# Fitting a nanobody to an ABM domain

How can one binder satisfy greasy side chains, charged side chains and exposed backbone at once? This site on an ABM domain-containing protein from Hymenobacter metallicola presents all three, where helices lie beside a strand.

The target: MDSSHVQVARVVVNATKLDQYRAALKEQVETSMRIEPGVLLLYAVADKKNLTHITLMERYASEAARQAHMKAPHFLKYRATVKEMVQSVVLVETTPIVLEAKPQRSGKF

The starting nanobody: QVQLQESGGGLVQPGGSLRLSCAASGTLSDLFVLGWYRQAPGKERELVASISGGGYINYAESVEGRFTISRDNVKNTLYLQMNSLKPEDTAMYYCRDAYATSWGQGTQVTVSS

Folding the sequences together gives this model.
């Protein structure tokens, strides 16, 4: 069963470190989407009523792609940077029901 | 990858206590968010306790007040002290970093009168 290709992470962050955490997370996500073809989607959102509660939706092309991401230098840098900013992480294994997104449009003229 | 090995399980009567140990093959403080998980027969694995790199501790509601997670960076070991054990705590117990890619063998806890 291939439920490991779509993963949800629930992260609680120390409120006094929130800006630093968001910067580190943004850098990691943007790097992954640029240079790892096996990382298909990384969405990170904060609960509007409590900005320290962050949810990530992650989609990988394969389990091998997910494992490669976990070993990537920019991901390891992120882990090291945020290790003491994070209060908890819960990874939720999922079974996809539907996976749809519109293609991004390029701004060509 | 740091490997983690569970031990300390056993058979205990309701109301009894056990301490689980999780020995690391590498430096425990280099891991990200460490947790104890359990899987009862016919059920999904669930997180019961976690400790972050900054020392923040979280418990599942079902074990809060009865279980205590701790780590000893000198002995390179994560612990779960389980007090006031109930039959519903019967499960295979595992320790793992949140971002690990595999599970260990686990250690069985059986609470039976």
């Amino acid at each position: 069963m291939d439920s490991s290709h779509v993963q949800v992470a629930r992260v609680v962050v120390n409120a006094t470190k929130l800006d630093q955490y968001r910067a580190a997370l943004k850098e990691q996500v943007e790097t992954s989407m640029r240079i790892e073809p096996g990382v298909l989607l990384l969405y990170a959102v904060a609960d509007k009523k409590n900005l320290t509660h962050i949810t990530l939706m992650e989609r990988y092309a394969s389990e091998a792609a997910r494992q490669a991401h976990m070993k990537a230098p920019h991901f390891l840098k992120y882990r090291a940077t945020v290790k003491e900013m994070v209060q908890s992480v819960v990874l939720v294994e999922t079974t996809p029901i539907v996976l749809e997104a519109k293609p991004q449009r390029s701004g060509k003229f | 990858q740091v490997q983690l090995q569970e031990s300390g399980g056993g058979l205990v009567q309701p109301g009894g206590s056990l301490r689980l140990s999780c020995a690391a093959s590498g430096t425990l403080s280099d891991l990200f968010v460490l947790g104890w998980y359990r899987q009862a027969p016919g059920k999904e694995r669930e997180l019961v306790a976690s400790i972050s790199g900054g020392g923040y501790i979280n418990y599942a509601e079902s074990v809060e007040g009865r279980f205590t997670i701790s780590r000893d960076n000198v002995k390179n070991t994560l612990y779960l002290q389980m007090n006031s054990l109930k039959p519903e705590d019967t499960a295979m117990y595992y320790c793992r970093d949140a971002y690990a890619t595999s599970w260990g063998q686990g250690t069985q806890v059986t609470v039976s009168s």

Every structure here, and every verdict on whether binding improves, weakens or holds, is computed rather than measured. Numbering runs sequentially along each chain, without an antibody scheme.

Initially, the binder's CDR1 loop sets Phe32 among target residues from Arg79 to Val89. CDR2 hydrogen-bonds to target backbone, while CDR3 pairs Asp97 with target Arg79. Each mutant is made from the running best.

## CDR3 and the helical face

What happens with A98Y and Y99I? The mutant scores far below the start. Ala98 originally touches target Val89, and Tyr99 lies against target Met70, Phe75, Val89 and Leu91. The mutant cannot be placed reliably, perhaps because a ring does not fit at position 98.

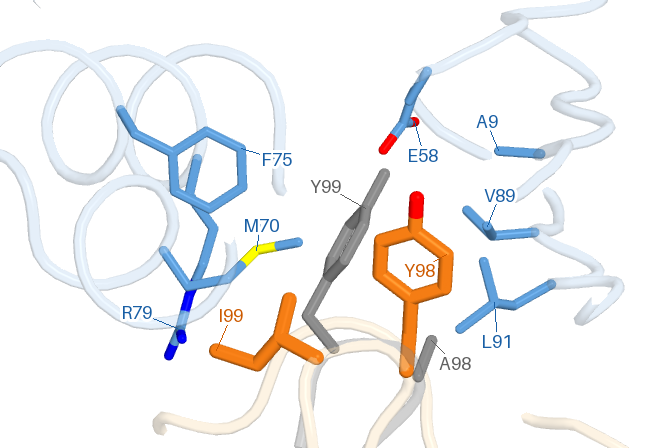
Y99I and A98Y near target Met70, Phe75 and Val89, with old side chains gray, new ones orange and target residues blue. Only one of the repeated predictions is pictured each time, with dashes for its possible hydrogen bonds; the discussion ignores those that don't recur across predictions.

What about Y99H, A100G and T101L? This mutant outperforms the start in silico and becomes the running best. His99 keeps target Met70 and Phe75 but trades Val89 and Leu91 for a hydrogen bond to Arg79, so a small polar ring may suit this spot. Leu101 adds target Met70 to its Gln67 contact, position 100 still has no steady partner, and binder Gly53 gains a backbone bond to target Lys83.

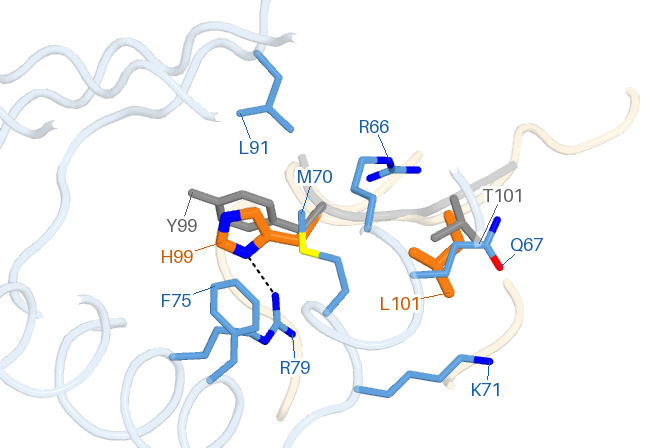
Y99H and T101L beside target Gln67, Met70, Phe75 and Arg79.

How do V33N, G53A and L101S fare? They are expected to hurt badly. The old residues touch target Val89, Lys83 and the Gln67–Met70 patch, respectively, and the mutant has no dependable pose. Making two hydrophobic contacts polar is a plausible cause.

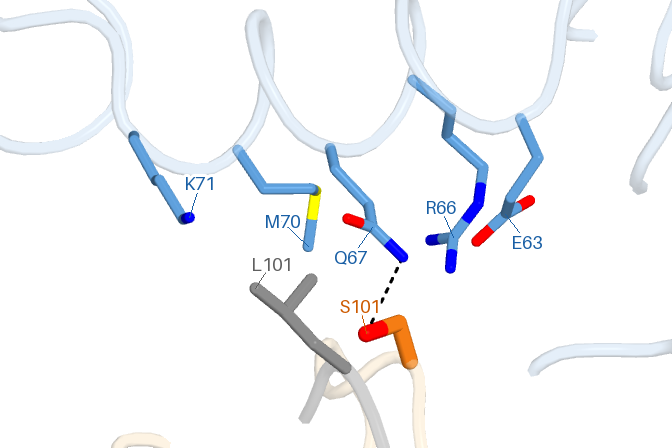
L101S near target Gln67 and Met70.

Can CDR3 take D97A, A98V, H99Q and L101T? The result falls far below the running best. These mutations replace both the salt-bridging Asp97 and the hydrogen-bonding His99 at target Arg79. With no trustworthy model of the new complex, the blame cannot be divided.

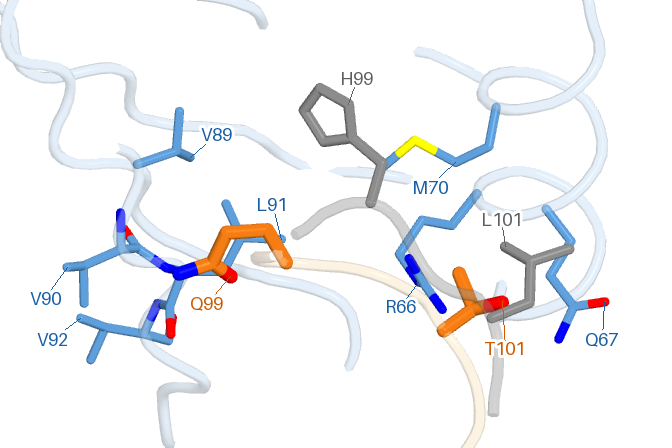
H99Q and L101T, overlaid on the earlier pose, near target Gln67, Met70 and Leu91.

## The loops around target Lys83

What follows from D30I, S52V, D97Q and A98L? The mutant underperforms severely in silico, and its placement is uncertain. Valine lacks the hydroxyl that Ser52 offers the backbone of target Val86, and glutamine lacks the charge that Asp97 offers target Arg79. Either loss could matter.

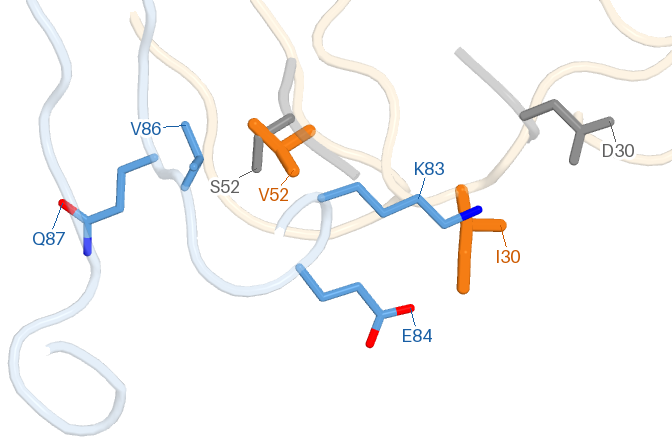
S52V and D30I, overlaid on the earlier pose, near target Lys83, Val86 and Gln87.

And D30Y, G54V and D97G? They score far below the running best, with no convincing pose. Asp30 and Gly54 only graze the surface around target Lys83, so added bulk may crowd it, while glycine cannot replace the Asp97 salt bridge.

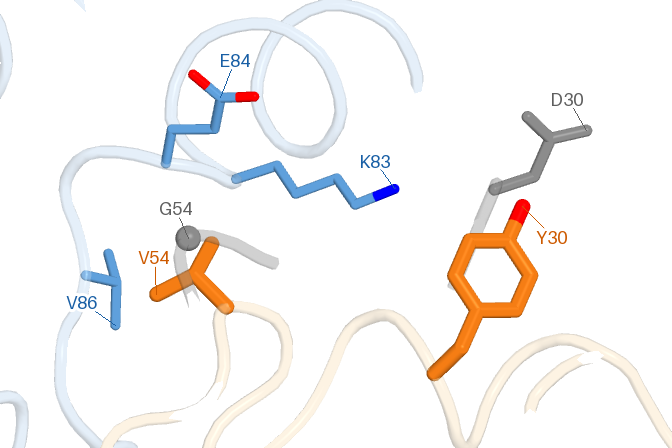
G54V and D30Y near target Lys83 and Glu84.

What do L31V, G53R, Y56S and D97S do? They are expected to hurt greatly, and no reliable complex emerges. The binder gives up the Tyr56 ring, which rests on target Asn14 and Gln87. It also drops an acid and adds a base near target Arg79 and Lys83, possibly inviting repulsion.

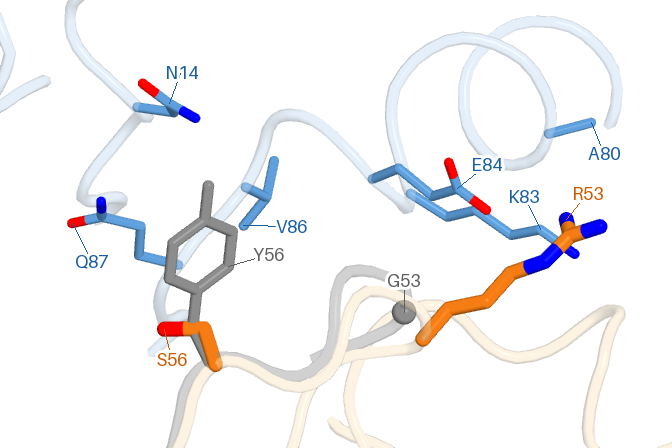
Y56S and G53R, overlaid on the earlier pose, near target Asn14, Lys83 and Gln87.

Where do G53S, H99Y and L101S land? They score below the running best. Ser53 touches target Lys83 without glycine's backbone bond, and Ser101 only brushes target Arg66 and Gln67. Tyr99 recovers target Val89 and Leu91 but forfeits the Arg79 hydrogen bond, so the regained packing apparently does not cover the losses.

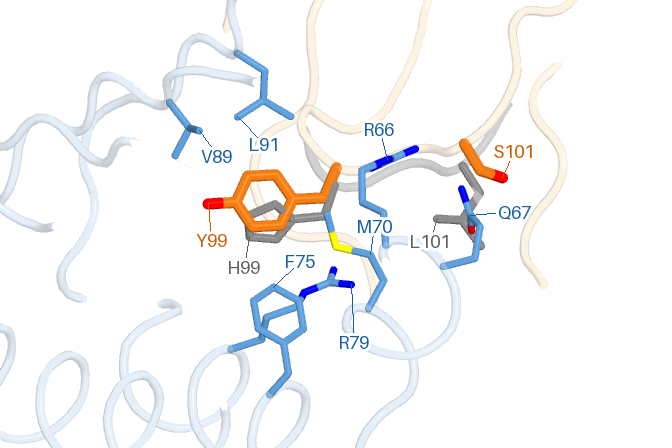
H99Y and L101S among target Gln67, Met70, Phe75 and Arg79.

How does the site respond to D30E and V33Y? The pair underperforms in silico. Yet Glu30 gains a backbone hydrogen bond with target Arg79, and Tyr33 adds target Ser88 and a bond to the Val89 backbone. The cost may lie elsewhere: binder Arg96 approaches the similarly charged target Arg66, and binder Ser52 stops packing against target Gln87.

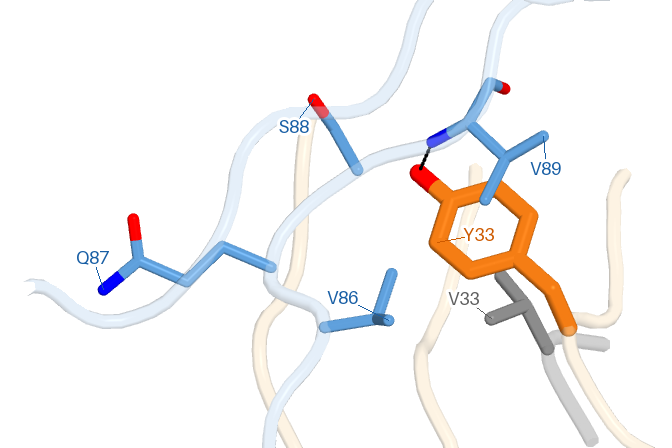
V33Y beside target Ser88 and Val89.

What of L28D and G54A? They are expected to help, and both are carried forward. Leu28 has no steady partner, whereas Asp28 makes a salt bridge and a backbone hydrogen bond with target Lys83. Ala54 settles against target Glu84, which glycine only skims, so charge pairing and packing may both contribute. Backbone bonding to that lysine also shifts from binder Ser29 and Gly53 to Leu31.

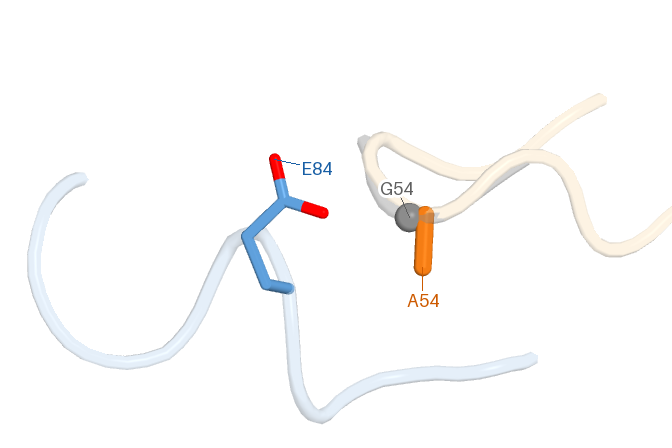
G54A beside target Glu84.

What if we apply A54G and H99Y? The mutant scores below the new running best. Gly54 loosens its contact with target Glu84, Tyr99 again exchanges the bond to target Arg79 for hydrophobic contacts, and binder Leu31 loses its bond to target Lys83. Any of these could contribute.

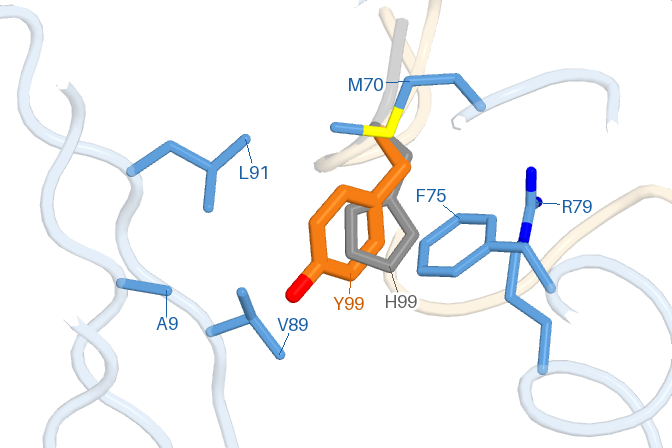
H99Y among target Met70, Phe75, Arg79 and Leu91.

How about D28Q, D30Q, F32Q and N58G? This set underperforms heavily in silico and yields no credible pose. It neutralizes two acids near target Arg79 and Lys83, removes the Phe32 ring from target Val82, Val86 and Val89, and deletes the Asn58 amide that bonds to the backbone of target Gln87. Glutamine is probably a poor substitute among valines.

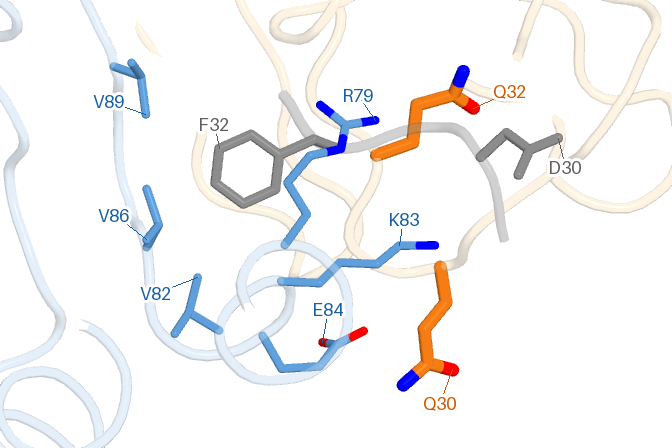
F32Q and D30Q, overlaid on the earlier pose, near target Arg79, Val82 and Lys83.

## The target strand and its neighbors

What comes of S29D, L34V, G53P and L101P? The mutant scores above the running best and replaces it. Pro53 rests on target Lys83, Pro101 makes less contact than leucine, and neither Asp29 nor Val34 has a steady partner. Binder Tyr37 gains a bond to the backbone of target Leu91 and binder Gln1 reaches target Lys71, though binder Leu31 and Ser52 lose hydrogen bonds. The prolines may usefully restrain the loops, but the contacts alone do not explain the gain.

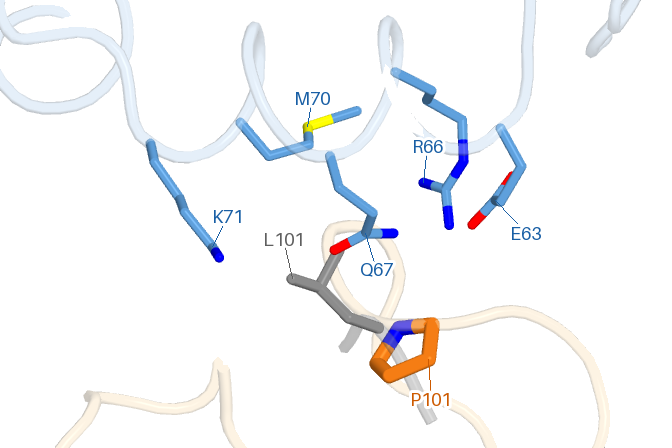
L101P near target Glu63, Arg66 and Gln67.

What would you predict for D30S, V33W and R96K? They are expected to hurt substantially. Ser30 loses aspartate's salt bridge to target Lys83 and its backbone bond to Arg79. Trp33 reaches target Val82 and Val86 as binder Phe32 loses them, suggesting that the rings compete. Lys96 leaves a positive charge beside target Arg66.

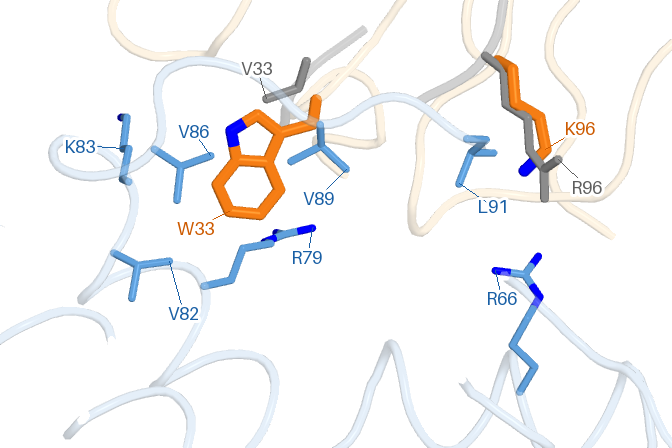
V33W and R96K near target Arg66, Val82, Val86 and Leu91.

And for V33A, P53S and R96E? This mutant scores far below the running best. Ala33 keeps target Val89 but loses Ser88, and Ser53 still touches target Lys83. Glu96 removes the like-charge pairing with target Arg66, and new hydrogen bonds appear elsewhere, so the contacts leave this large drop unexplained.

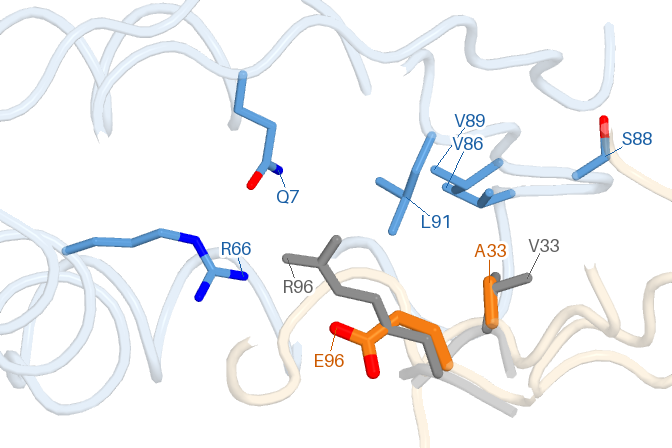
R96E and V33A near target Arg66, Ser88 and Val89.

How do D30Y, L31D and S52Q compare? They underperform sharply in silico, leaving the pose unresolved. Asp30's salt bridge to target Lys83 is removed, and an acid at position 31, where leucine only grazes target Arg79, apparently cannot rescue the set. Gln52 may also be too long for serine's place against target Gln87.

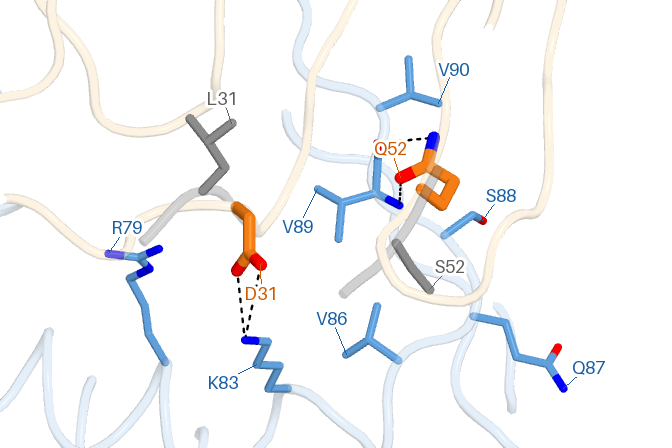
S52Q and L31D near target Arg79, Lys83 and Gln87.

What is the effect of Y56F and H99Y? The pair is expected to hurt. Phe56 stays against target Gln87 but lacks the hydroxyl that bonds to Asn14. Tyr99 keeps histidine's packing partners while its hydrogen bond moves from target Arg79 to Tyr78, and binder Arg45 loses packing against target Glu93. The placement of polar groups seems to matter.

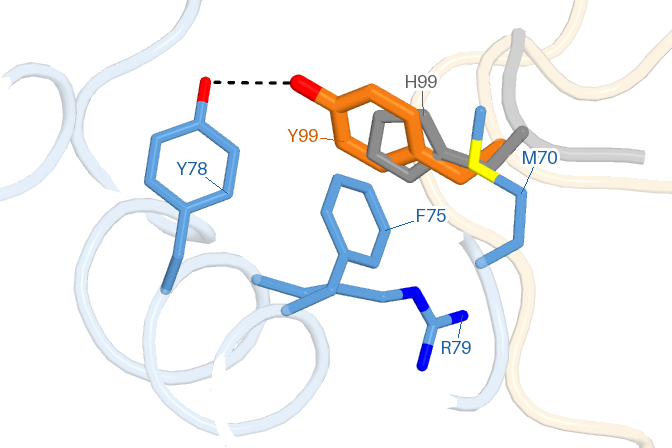
H99Y among target Met70, Phe75, Tyr78 and Arg79.

Where do S50A, Y56F and A98F leave us? They score far below the running best, without a reliable pose. Ser50 hardly meets target Ser88, so likelier causes are the missing Tyr56 hydroxyl and a ring in alanine's small space against target Val89.

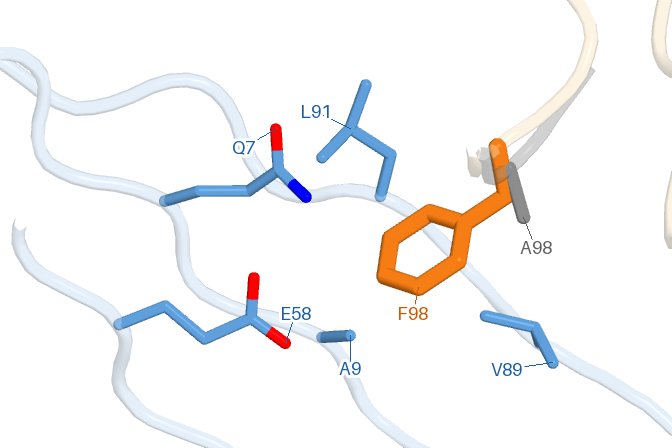
A98F near target Val89 and Leu91.

What about F32Y, P53L, Y56D and G100T? The mutant underperforms by a wide margin in silico. Tyr32 loses target Arg79, Asp56 loses the bond to target Asn14, and binder Asn58 releases the backbone of target Gln87. The backbone bond to target Arg66 passes from binder position 100 to Pro101. Leu53 adds contact with target Glu84, seemingly too little to compensate.

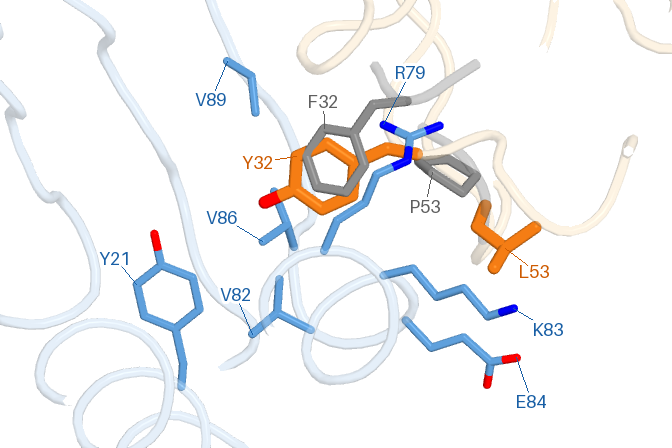
F32Y and P53L near target Arg79, Val82, Lys83 and Glu84.

## The whole interface

The best design carries L28D, S29D, L34V, G53P, G54A, Y99H, A100G and T101P. It scores far above the start, and its interface is predicted with confidence.

Its sequence: QVQLQESGGGLVQPGGSLRLSCAASGTDDDLFVVGWYRQAPGKERELVASISPAGYINYAESVEGRFTISRDNVKNTLYLQMNSLKPEDTAMYYCRDAHGPSWGQGTQVTVSS

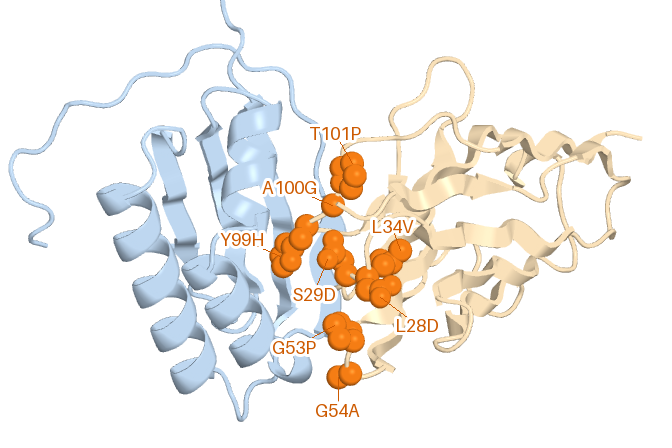
The final complex, with target pale blue, binder pale orange and side chains that differ from the start as orange spheres.

So what does this target want? Because the mutations come in groups, each preference is an inference.

Along the helices, the predictions favor binder Phe32 against target Val82 and Val86, Asp30 beside target Lys83, and compact Pro53 and Ala54 against target Lys83 and Glu84. They also favor binder His99, which combines packing on target Met70 and Phe75 with a hydrogen bond to Arg79.

Along the strand, they favor modest hydrophobic side chains, binder Val33 and Ala98, over target Val89. Polar groups surround them: binder Tyr56 bonds to target Asn14, binder Asn58 and Tyr37 bond to target backbone, and framework Arg45 and Trp103 engage target Glu93.

The predictions argue against enlarging binder Ala98, replacing Val33 or Asp30, making Phe32 more polar, removing the Tyr56 hydroxyl or restoring Tyr99. Keeping binder Asp97 also looks prudent: its early salt bridge is not among the final contacts, but every mutant that replaces it scores far below the running best.